The starting design was a 116-residue nanobody against a Transfer Agent protein from Hyphomicrobiales. All structures and binding outcomes described here were computed, not measured in a laboratory.

Target sequence: MANKYRGEIDAKFDGRTYTLCLTLGALAELESAFEVDNLLDLTERFRQGSFRADDMIRILGAGLRGGGHCLSNDDVAEIRADGGITGIATCVSELLNATFASDEVIIPPQNAPESAPINQ

Starting design: EVQLVESGGGLVQAGGSLGLSCSASGLNFILSPMGWYRQAPGKQREFVARILSPSNIEYADTVKGRFTISRDNAKNTVYLQMNSLKPEDTAVYYCSSKFFLSAPYWGQGTLVTVSS

Predicted starting complex, target first:
Amino acid sequence: MANKYRGEIDAKFDGRTYTLCLTLGALAELESAFEVDNLLDLTERFRQGSFRADDMIRILGAGLRGGGHCLSNDDVAEIRADGGITGIATCVSELLNATFASDEVIIPPQNAPESAPINQ
Amino acid sequence: EVQLVESGGGLVQAGGSLGLSCSASGLNFILSPMGWYRQAPGKQREFVARILSPSNIEYADTVKGRFTISRDNAKNTVYLQMNSLKPEDTAVYYCSSKFFLSAPYWGQGTLVTVSS
Repeated sequence: MANKYRGEIDAKFDGRTYTLCLTLGALAELESAFEVDNLLDLTERFRQGSFRADDMIRILGAGLRGGGHCLSNDDVAEIRADGGITGIATCVSELLNATFASDEVIIPPQNAPESAPINQ
Repeated sequence: EVQLVESGGGLVQAGGSLGLSCSASGLNFILSPMGWYRQAPGKQREFVARILSPSNIEYADTVKGRFTISRDNAKNTVYLQMNSLKPEDTAVYYCSSKFFLSAPYWGQGTLVTVSS
């Protein structure tokens, strides 16, 4: 079972449940594939862009391998998910959010004279 | 540039219903958690609801069972359906998104007033 606090998610592909995780090795793989030098640039790349199918394959593949599954990106390209392409995109979204999103935080009220919220 | 624009606020009687919407642009919407916060006069901004996907939704205890958050990824829009409204729900409601490692994005807010 996936542990959300470890950045894991469960996904169902071809009738089987897989645990996905973007480990440090998986993130290094993605930095190389997306030609960026660090995690901040990687997440900014995701903020601005629309994903092509190949981008989703790379993210899913890195997540599946980080979750301990021996699937190549060619194997991932053949995956069928419930909900089809929308299901795959949802899975990518959940994996990235489990990896990068922080829960959080008390935001100063609009009425407070404080500066902008602390960068996270 | 990220923009979040709320609409649907207004005056409603206690026990009534009101639907809010928030149109988003300038971000990768399907990857972005979308949420609602509210701020009553003289109080701190508080969490109301957040959605990433149909299976990843969270509500504040004070609204659970009465409010429903949803999103339409084709229209880049998030919704908040508010039922069984109470005077204590009176607040400015803000649309929000927290994209990964960045600071949260906020809309300008829409006022909801619930009269007795």

Numbering runs sequentially along each chain, without an antibody scheme. In CDR1, binder Asn28 hydrogen-bonded to the backbone of target Phe46, Arg47 and Gly49, while Leu31 lay against target Phe51, Ser93 and Leu96. In CDR2, Ser53 and Ser55 hydrogen-bonded to target Glu94. In CDR3, Phe99, Phe100 and Leu101 covered a largely hydrophobic surface that included the target's Phe46, Leu96 and its own Phe100.

## Mutant 1: F100E

For the F100E variant, binding was expected to be far weaker than the starting design's. Binder Phe100 had rested on target Thr43, Phe46, Leu96, Asn97 and Phe100. Glutamate left no reliable pose, probably because burying a charge there is costly.

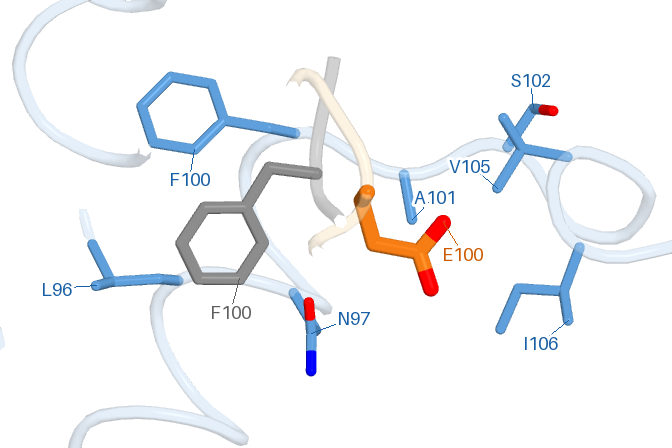
F100E near target Leu96, Asn97 and Phe100, with the old side chain gray, the new one orange and target residues blue. The close-ups each come from a single predicted structure, whose polar contacts are dashed; a bond that most other predictions lack is treated as absent in the text.

## Mutant 2: P33V

The P33V form performed far better in prediction than the starting design and became the running best. Binder Pro33 had leaned on target Asn97, which valine only grazed. The pose shifted: binder Leu101 left target Leu40 and gained target Ser102, binder Phe100 lost target Phe46, and binder Asn28 lost its backbone bond to target Arg47. These contacts do not readily explain the gain.

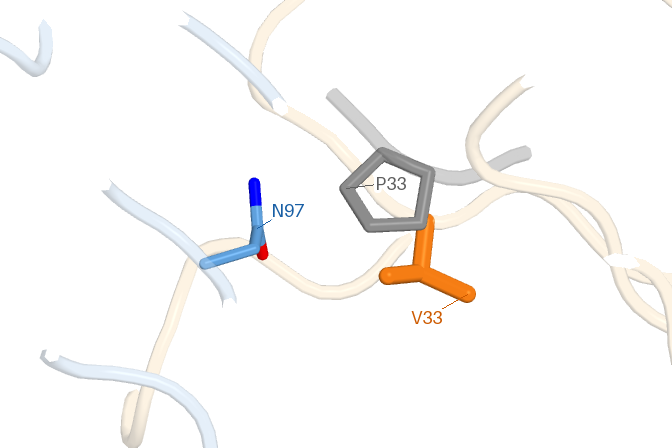
P33V beside target Asn97.

## Mutant 3: L31P, F100L, L101F

L31P, F100L and L101F together sent predicted binding sharply down. In a shifted pose, binder Pro31 lacked leucine's contacts with target Phe46 and Leu96, and binder Ile30 lost its backbone bond to target Ser93. Binder Leu100 kept its predecessor's partners, while Phe101 moved onto target Leu40 and Phe100. The CDR1 losses may have mattered, but no replacement was isolated.

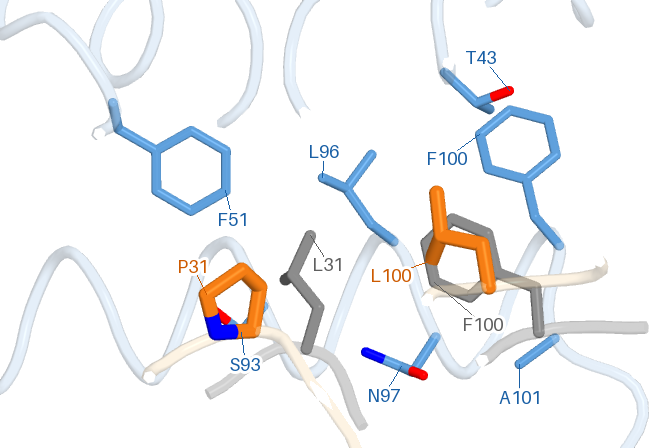
F100L and L31P among target Thr43, Phe51, Ser93 and Leu96.

## Mutant 4: F100I

F100I hurt modelled binding badly. The contacts of binder Phe100 with target Thr43, Leu96, Asn97 and Phe100 gave way to an uncertain placement. Hydrophobicity alone was apparently insufficient, and isoleucine's branch next to the backbone may fit poorly.

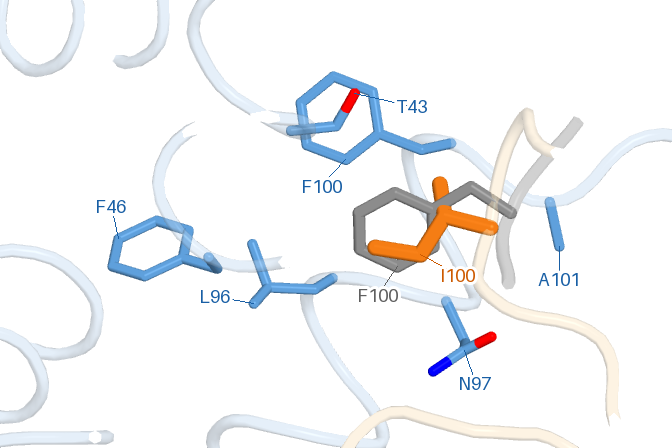
F100I facing target Thr43, Leu96 and Phe100.

## Mutant 5: S53M, L101V, S102T

With S53M, L101V and S102T, the binder was predicted to rank far below the running best. No dependable pose emerged. Methionine removed the hydroxyl bonded to target Glu94, and valine shortened the side chain lying on target Ala101 and Ser102. Binder Ser102 had only brushed target Arg47. The three effects could not be separated.

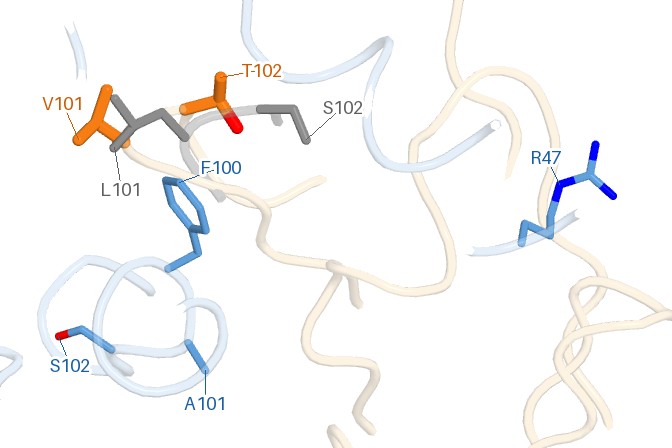
L101V and S102T near target Arg47, Ala101 and Ser102.

## Mutant 6: L31P, L101D, P104T

For the L31P, L101D and P104T variant, expected binding was far weaker than the running best's. The binder could not be placed with confidence. Two of its packing leucines had become a proline and an acid, a likelier cause than losing binder Pro104, which scarcely met target Ile106.

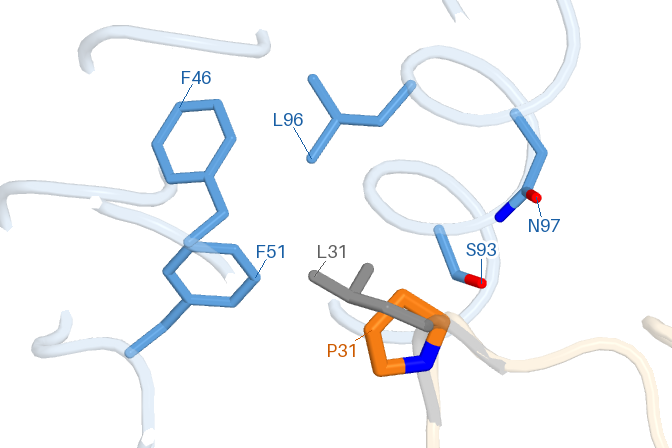
L31P laid onto the earlier design's pose, near target Phe46, Phe51 and Leu96.

## Mutant 7: L31Y, K98I, L101R

The form carrying L31Y, K98I and L101R performed far worse in prediction. Its pose was unresolved. Tyrosine may have crowded the site around target Phe51, and arginine put a charge where leucine had packed. Binder Lys98 had also lain against target Ile106, so any of the three could have contributed.

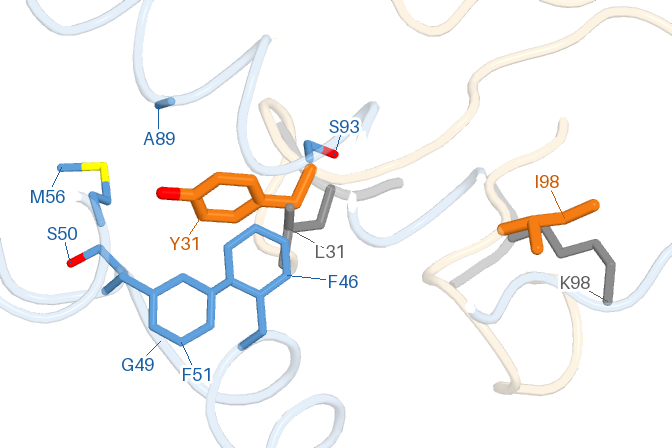
L31Y and K98I, with target Phe46, Phe51 and Ser93.

## Mutant 8: P54E, F100L, L101S

P54E, F100L and L101S moved computed binding up, and all three were carried forward. Binder position 54 made no lasting contact before or after, Leu100 retained phenylalanine's four partners, and Ser101 only skimmed the surface leucine had covered. Binder Asn28 regained its backbone bond to target Arg47 and met target Gln48, but lost its bond to target Gly49. Binder Gln44 reached target Gln110. This mutant alone could not apportion the credit.

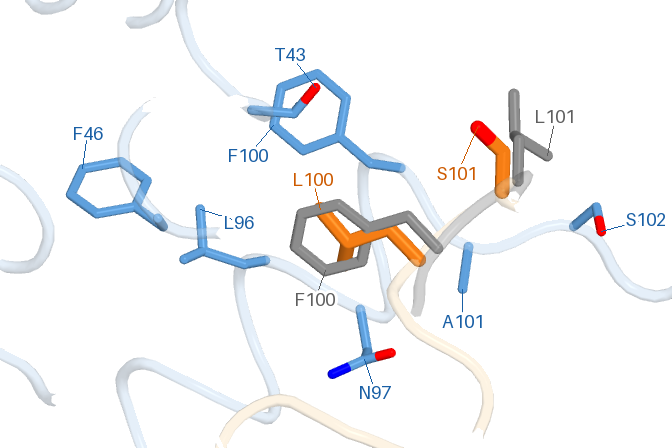
F100L and L101S near target Leu96, Phe100 and Ala101.

## Mutant 9: N28L

N28L severely hurt predicted binding. Binder Asn28 had bonded to the backbone of target Phe46 and Arg47 and nestled against Gln48 and Gly49 of the same loop. Leucine gave no credible pose, suggesting that this loop needs a polar partner.

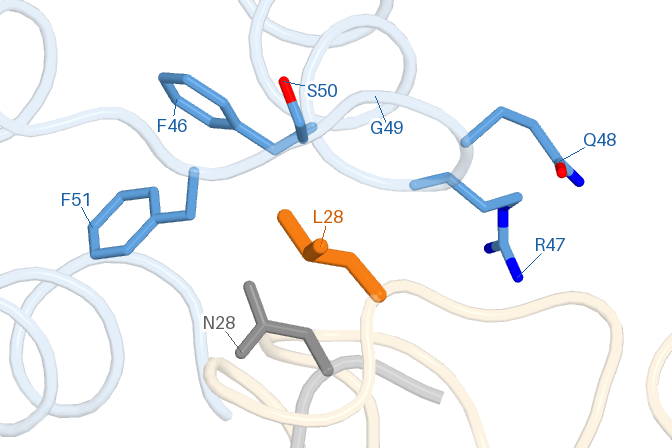
N28L beside the target stretch from Phe46 to Phe51.

## Mutant 10: S32N

With S32N, the binder ranked higher in prediction and became the running best. Neither serine nor asparagine touched the target consistently, so contacts do not explain the gain. An effect on CDR1 shape is possible.

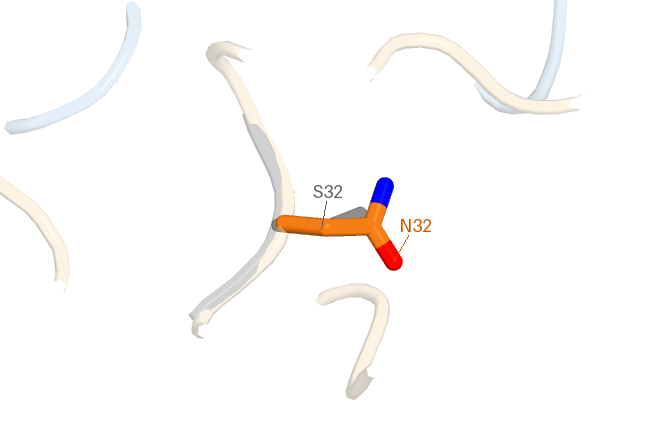
S32N, with no target residue close enough to draw.

## Mutant 11: L100F

For the L100F reversion, binding was expected to be far weaker than the running best's. Phenylalanine kept all of leucine's partners and added target Ala101, so lost contacts were not the explanation. The ring had served in earlier designs, but the smaller leucine apparently suited this background better.

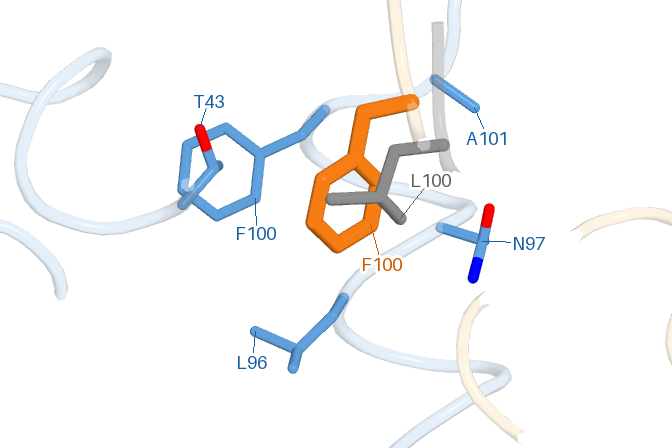
L100F against target Thr43, Leu96, Phe100 and Ala101.

## Mutant 12: L100Q

The L100Q form performed far worse in the modelling. Leucine's packing against target Thr43, Leu96, Asn97 and Phe100 gave way to an unsettled pose. Like glutamate, glutamine was probably too polar for this patch.

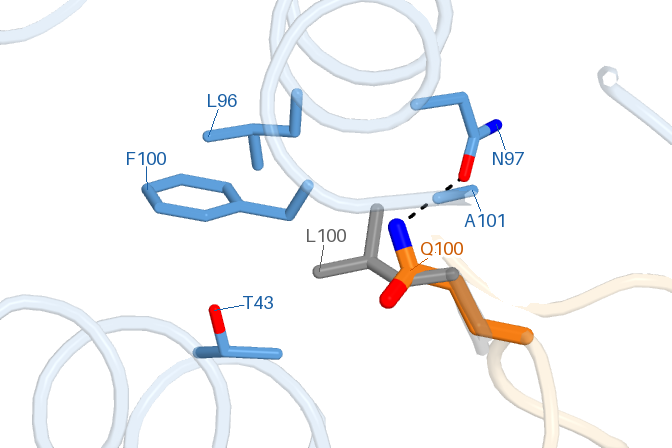
L100Q near target Leu96, Asn97 and Phe100.

## Mutant 13: L27Y, L31R, S101Q

L27Y, L31R and S101Q took predicted binding steeply down. No trustworthy pose remained. Binder Leu27 and Ser101 had been marginal contacts, whereas Leu31 had sat among target Phe46, Phe51 and Leu96. A charge there is the likeliest cause, though it was not tested alone.

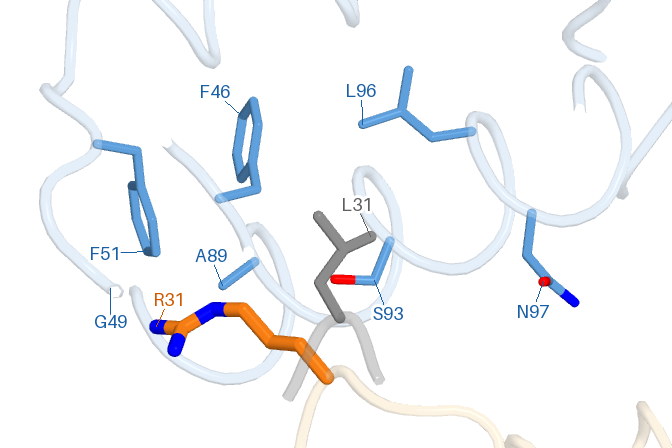
L31R among target Phe46, Phe51 and Leu96.

## Mutant 14: S55A

S55A neither helped nor hurt computed binding appreciably, and serine was retained. Alanine gave up the hydrogen bond to target Glu94, while binder Trp106 picked up target Pro109. That bond appeared dispensable, or else the new contact offset its loss.

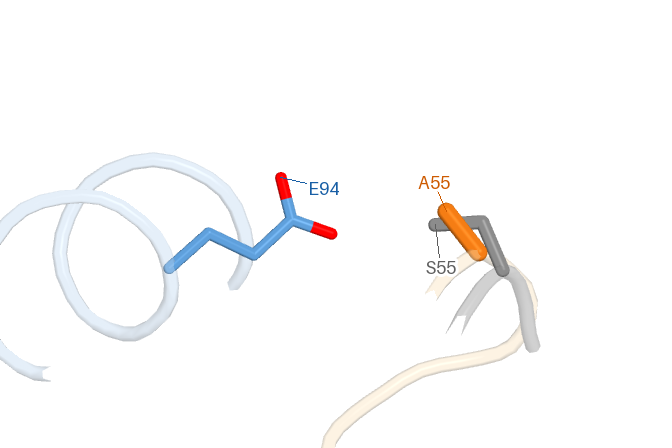
S55A beside target Glu94.

## Mutant 15: S53I

With S53I, the binder's predicted rank fell far below the running best's. Binder Ser53 had both hydrogen-bonded to and pressed against target Glu94, and isoleucine yielded no reliable placement. Together with the earlier mutant containing methionine, this suggests that nonpolar bulk fits poorly beside the carboxylate.

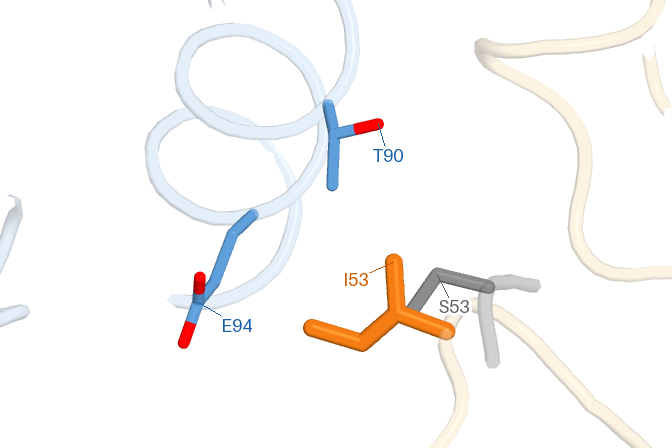
S53I near target Thr90 and Glu94.

## Mutant 16: S101L

For the S101L reversion, expected binding was weaker than the running best's. Leucine settled on target Phe100, which serine had only brushed. Extra contact thus brought no benefit, and the contacts leave the preference for serine unexplained.

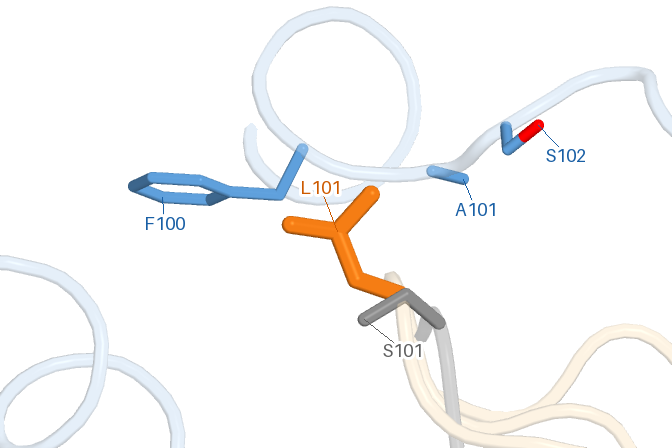
S101L beside target Phe100, Ala101 and Ser102.

## Mutant 17: N28Y

The N28Y form performed far worse in prediction. Tyrosine lay on target Gly49 and Phe51 without asparagine's hydrogen bonds. As the pose shifted, binder Ile30 lost target Phe51 and binder Leu31 lost target Leu96, although binder Tyr37 gained target Val105. Ring packing apparently could not replace the polar anchor.

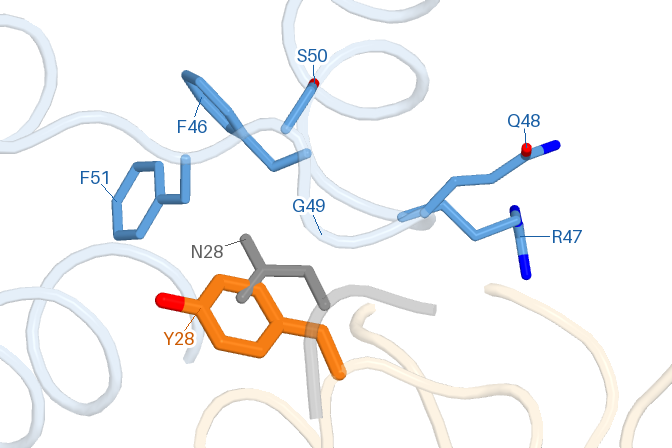
N28Y near target Arg47, Gly49 and Phe51.

## Mutant 18: F99L, L100G, S101L

F99L, L100G and S101L together greatly hurt modelled binding. No convincing pose was found. The binder lost the Phe99 ring that had covered target Thr43, Phe46 and Arg47, along with its whole Leu100 side chain, and S101L had already been unfavorable alone. All three may have contributed.

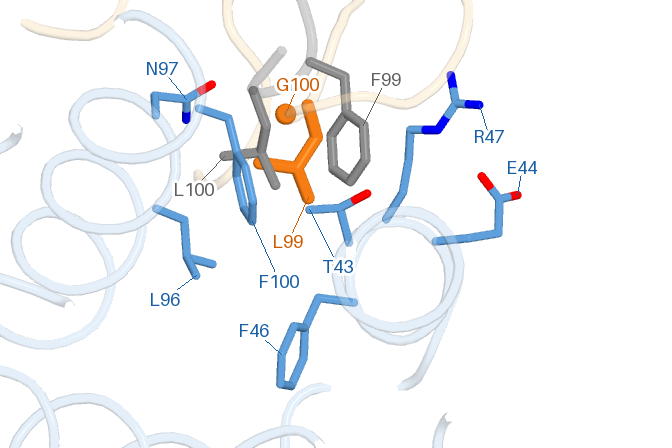
F99L and L100G facing target Thr43, Phe46, Arg47 and Leu96.

## Mutant 19: F29N

With F29N, the binder was predicted to rank far below the running best. Binder Phe29 had hardly reached target Gly49, yet the pose became uncertain without it. Interface contacts do not account for this; the ring may support CDR1 from within.

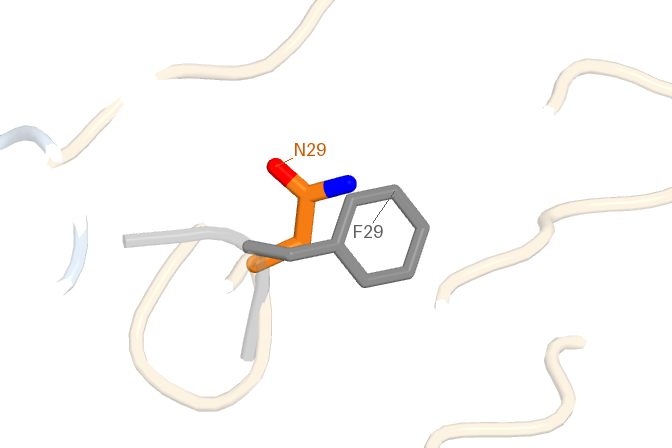
F29N, with no target residue near enough to show.

## The overall best design

The best design was mutant 10, which carried S32N, P33V, P54E, F100L and L101S. It had a confidently modelled interface and was predicted to bind far better than the starting design.

Final sequence: EVQLVESGGGLVQAGGSLGLSCSASGLNFILNVMGWYRQAPGKQREFVARILSESNIEYADTVKGRFTISRDNAKNTVYLQMNSLKPEDTAVYYCSSKFLSSAPYWGQGTLVTVSS

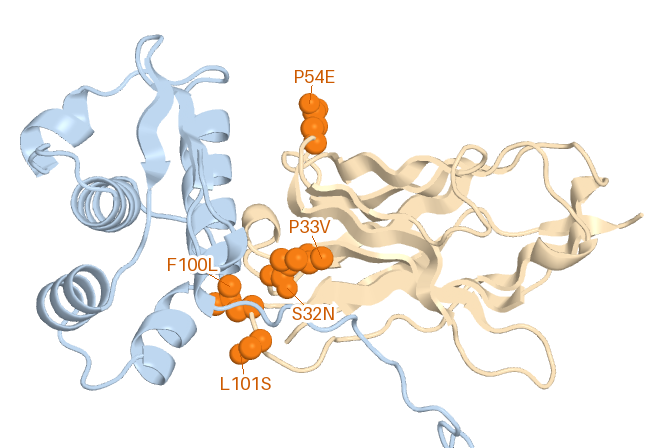
The final complex, with the target pale blue, the binder pale orange and side chains that differ from the start as orange spheres.

## What this target wants

The predictions favor a hydrophobic core, with binder Ile30, Leu31, Phe99 and Leu100 covering target Phe46, Phe51, Leu96 and Phe100. The evidence is clearest at binder position 100, where leucine beat phenylalanine in the final background, and isoleucine, glutamate and glutamine each fared badly. Binder Leu31 and Phe99 were replaced only in combinations, all unfavorable, and Ile30 was never varied.

Around that core, they favor small polar anchors: binder Asn28 on the backbone of target Phe46 and Arg47, and binder Ser53 on target Glu94. Bulky or nonpolar side chains are best avoided at both, whereas binder position 55 tolerated alanine. They also favor Phe29, Asn32, Val33 and Ser101 on the binder, although these residues made little contact, so a position that scarcely meets the target should not be assumed free to change.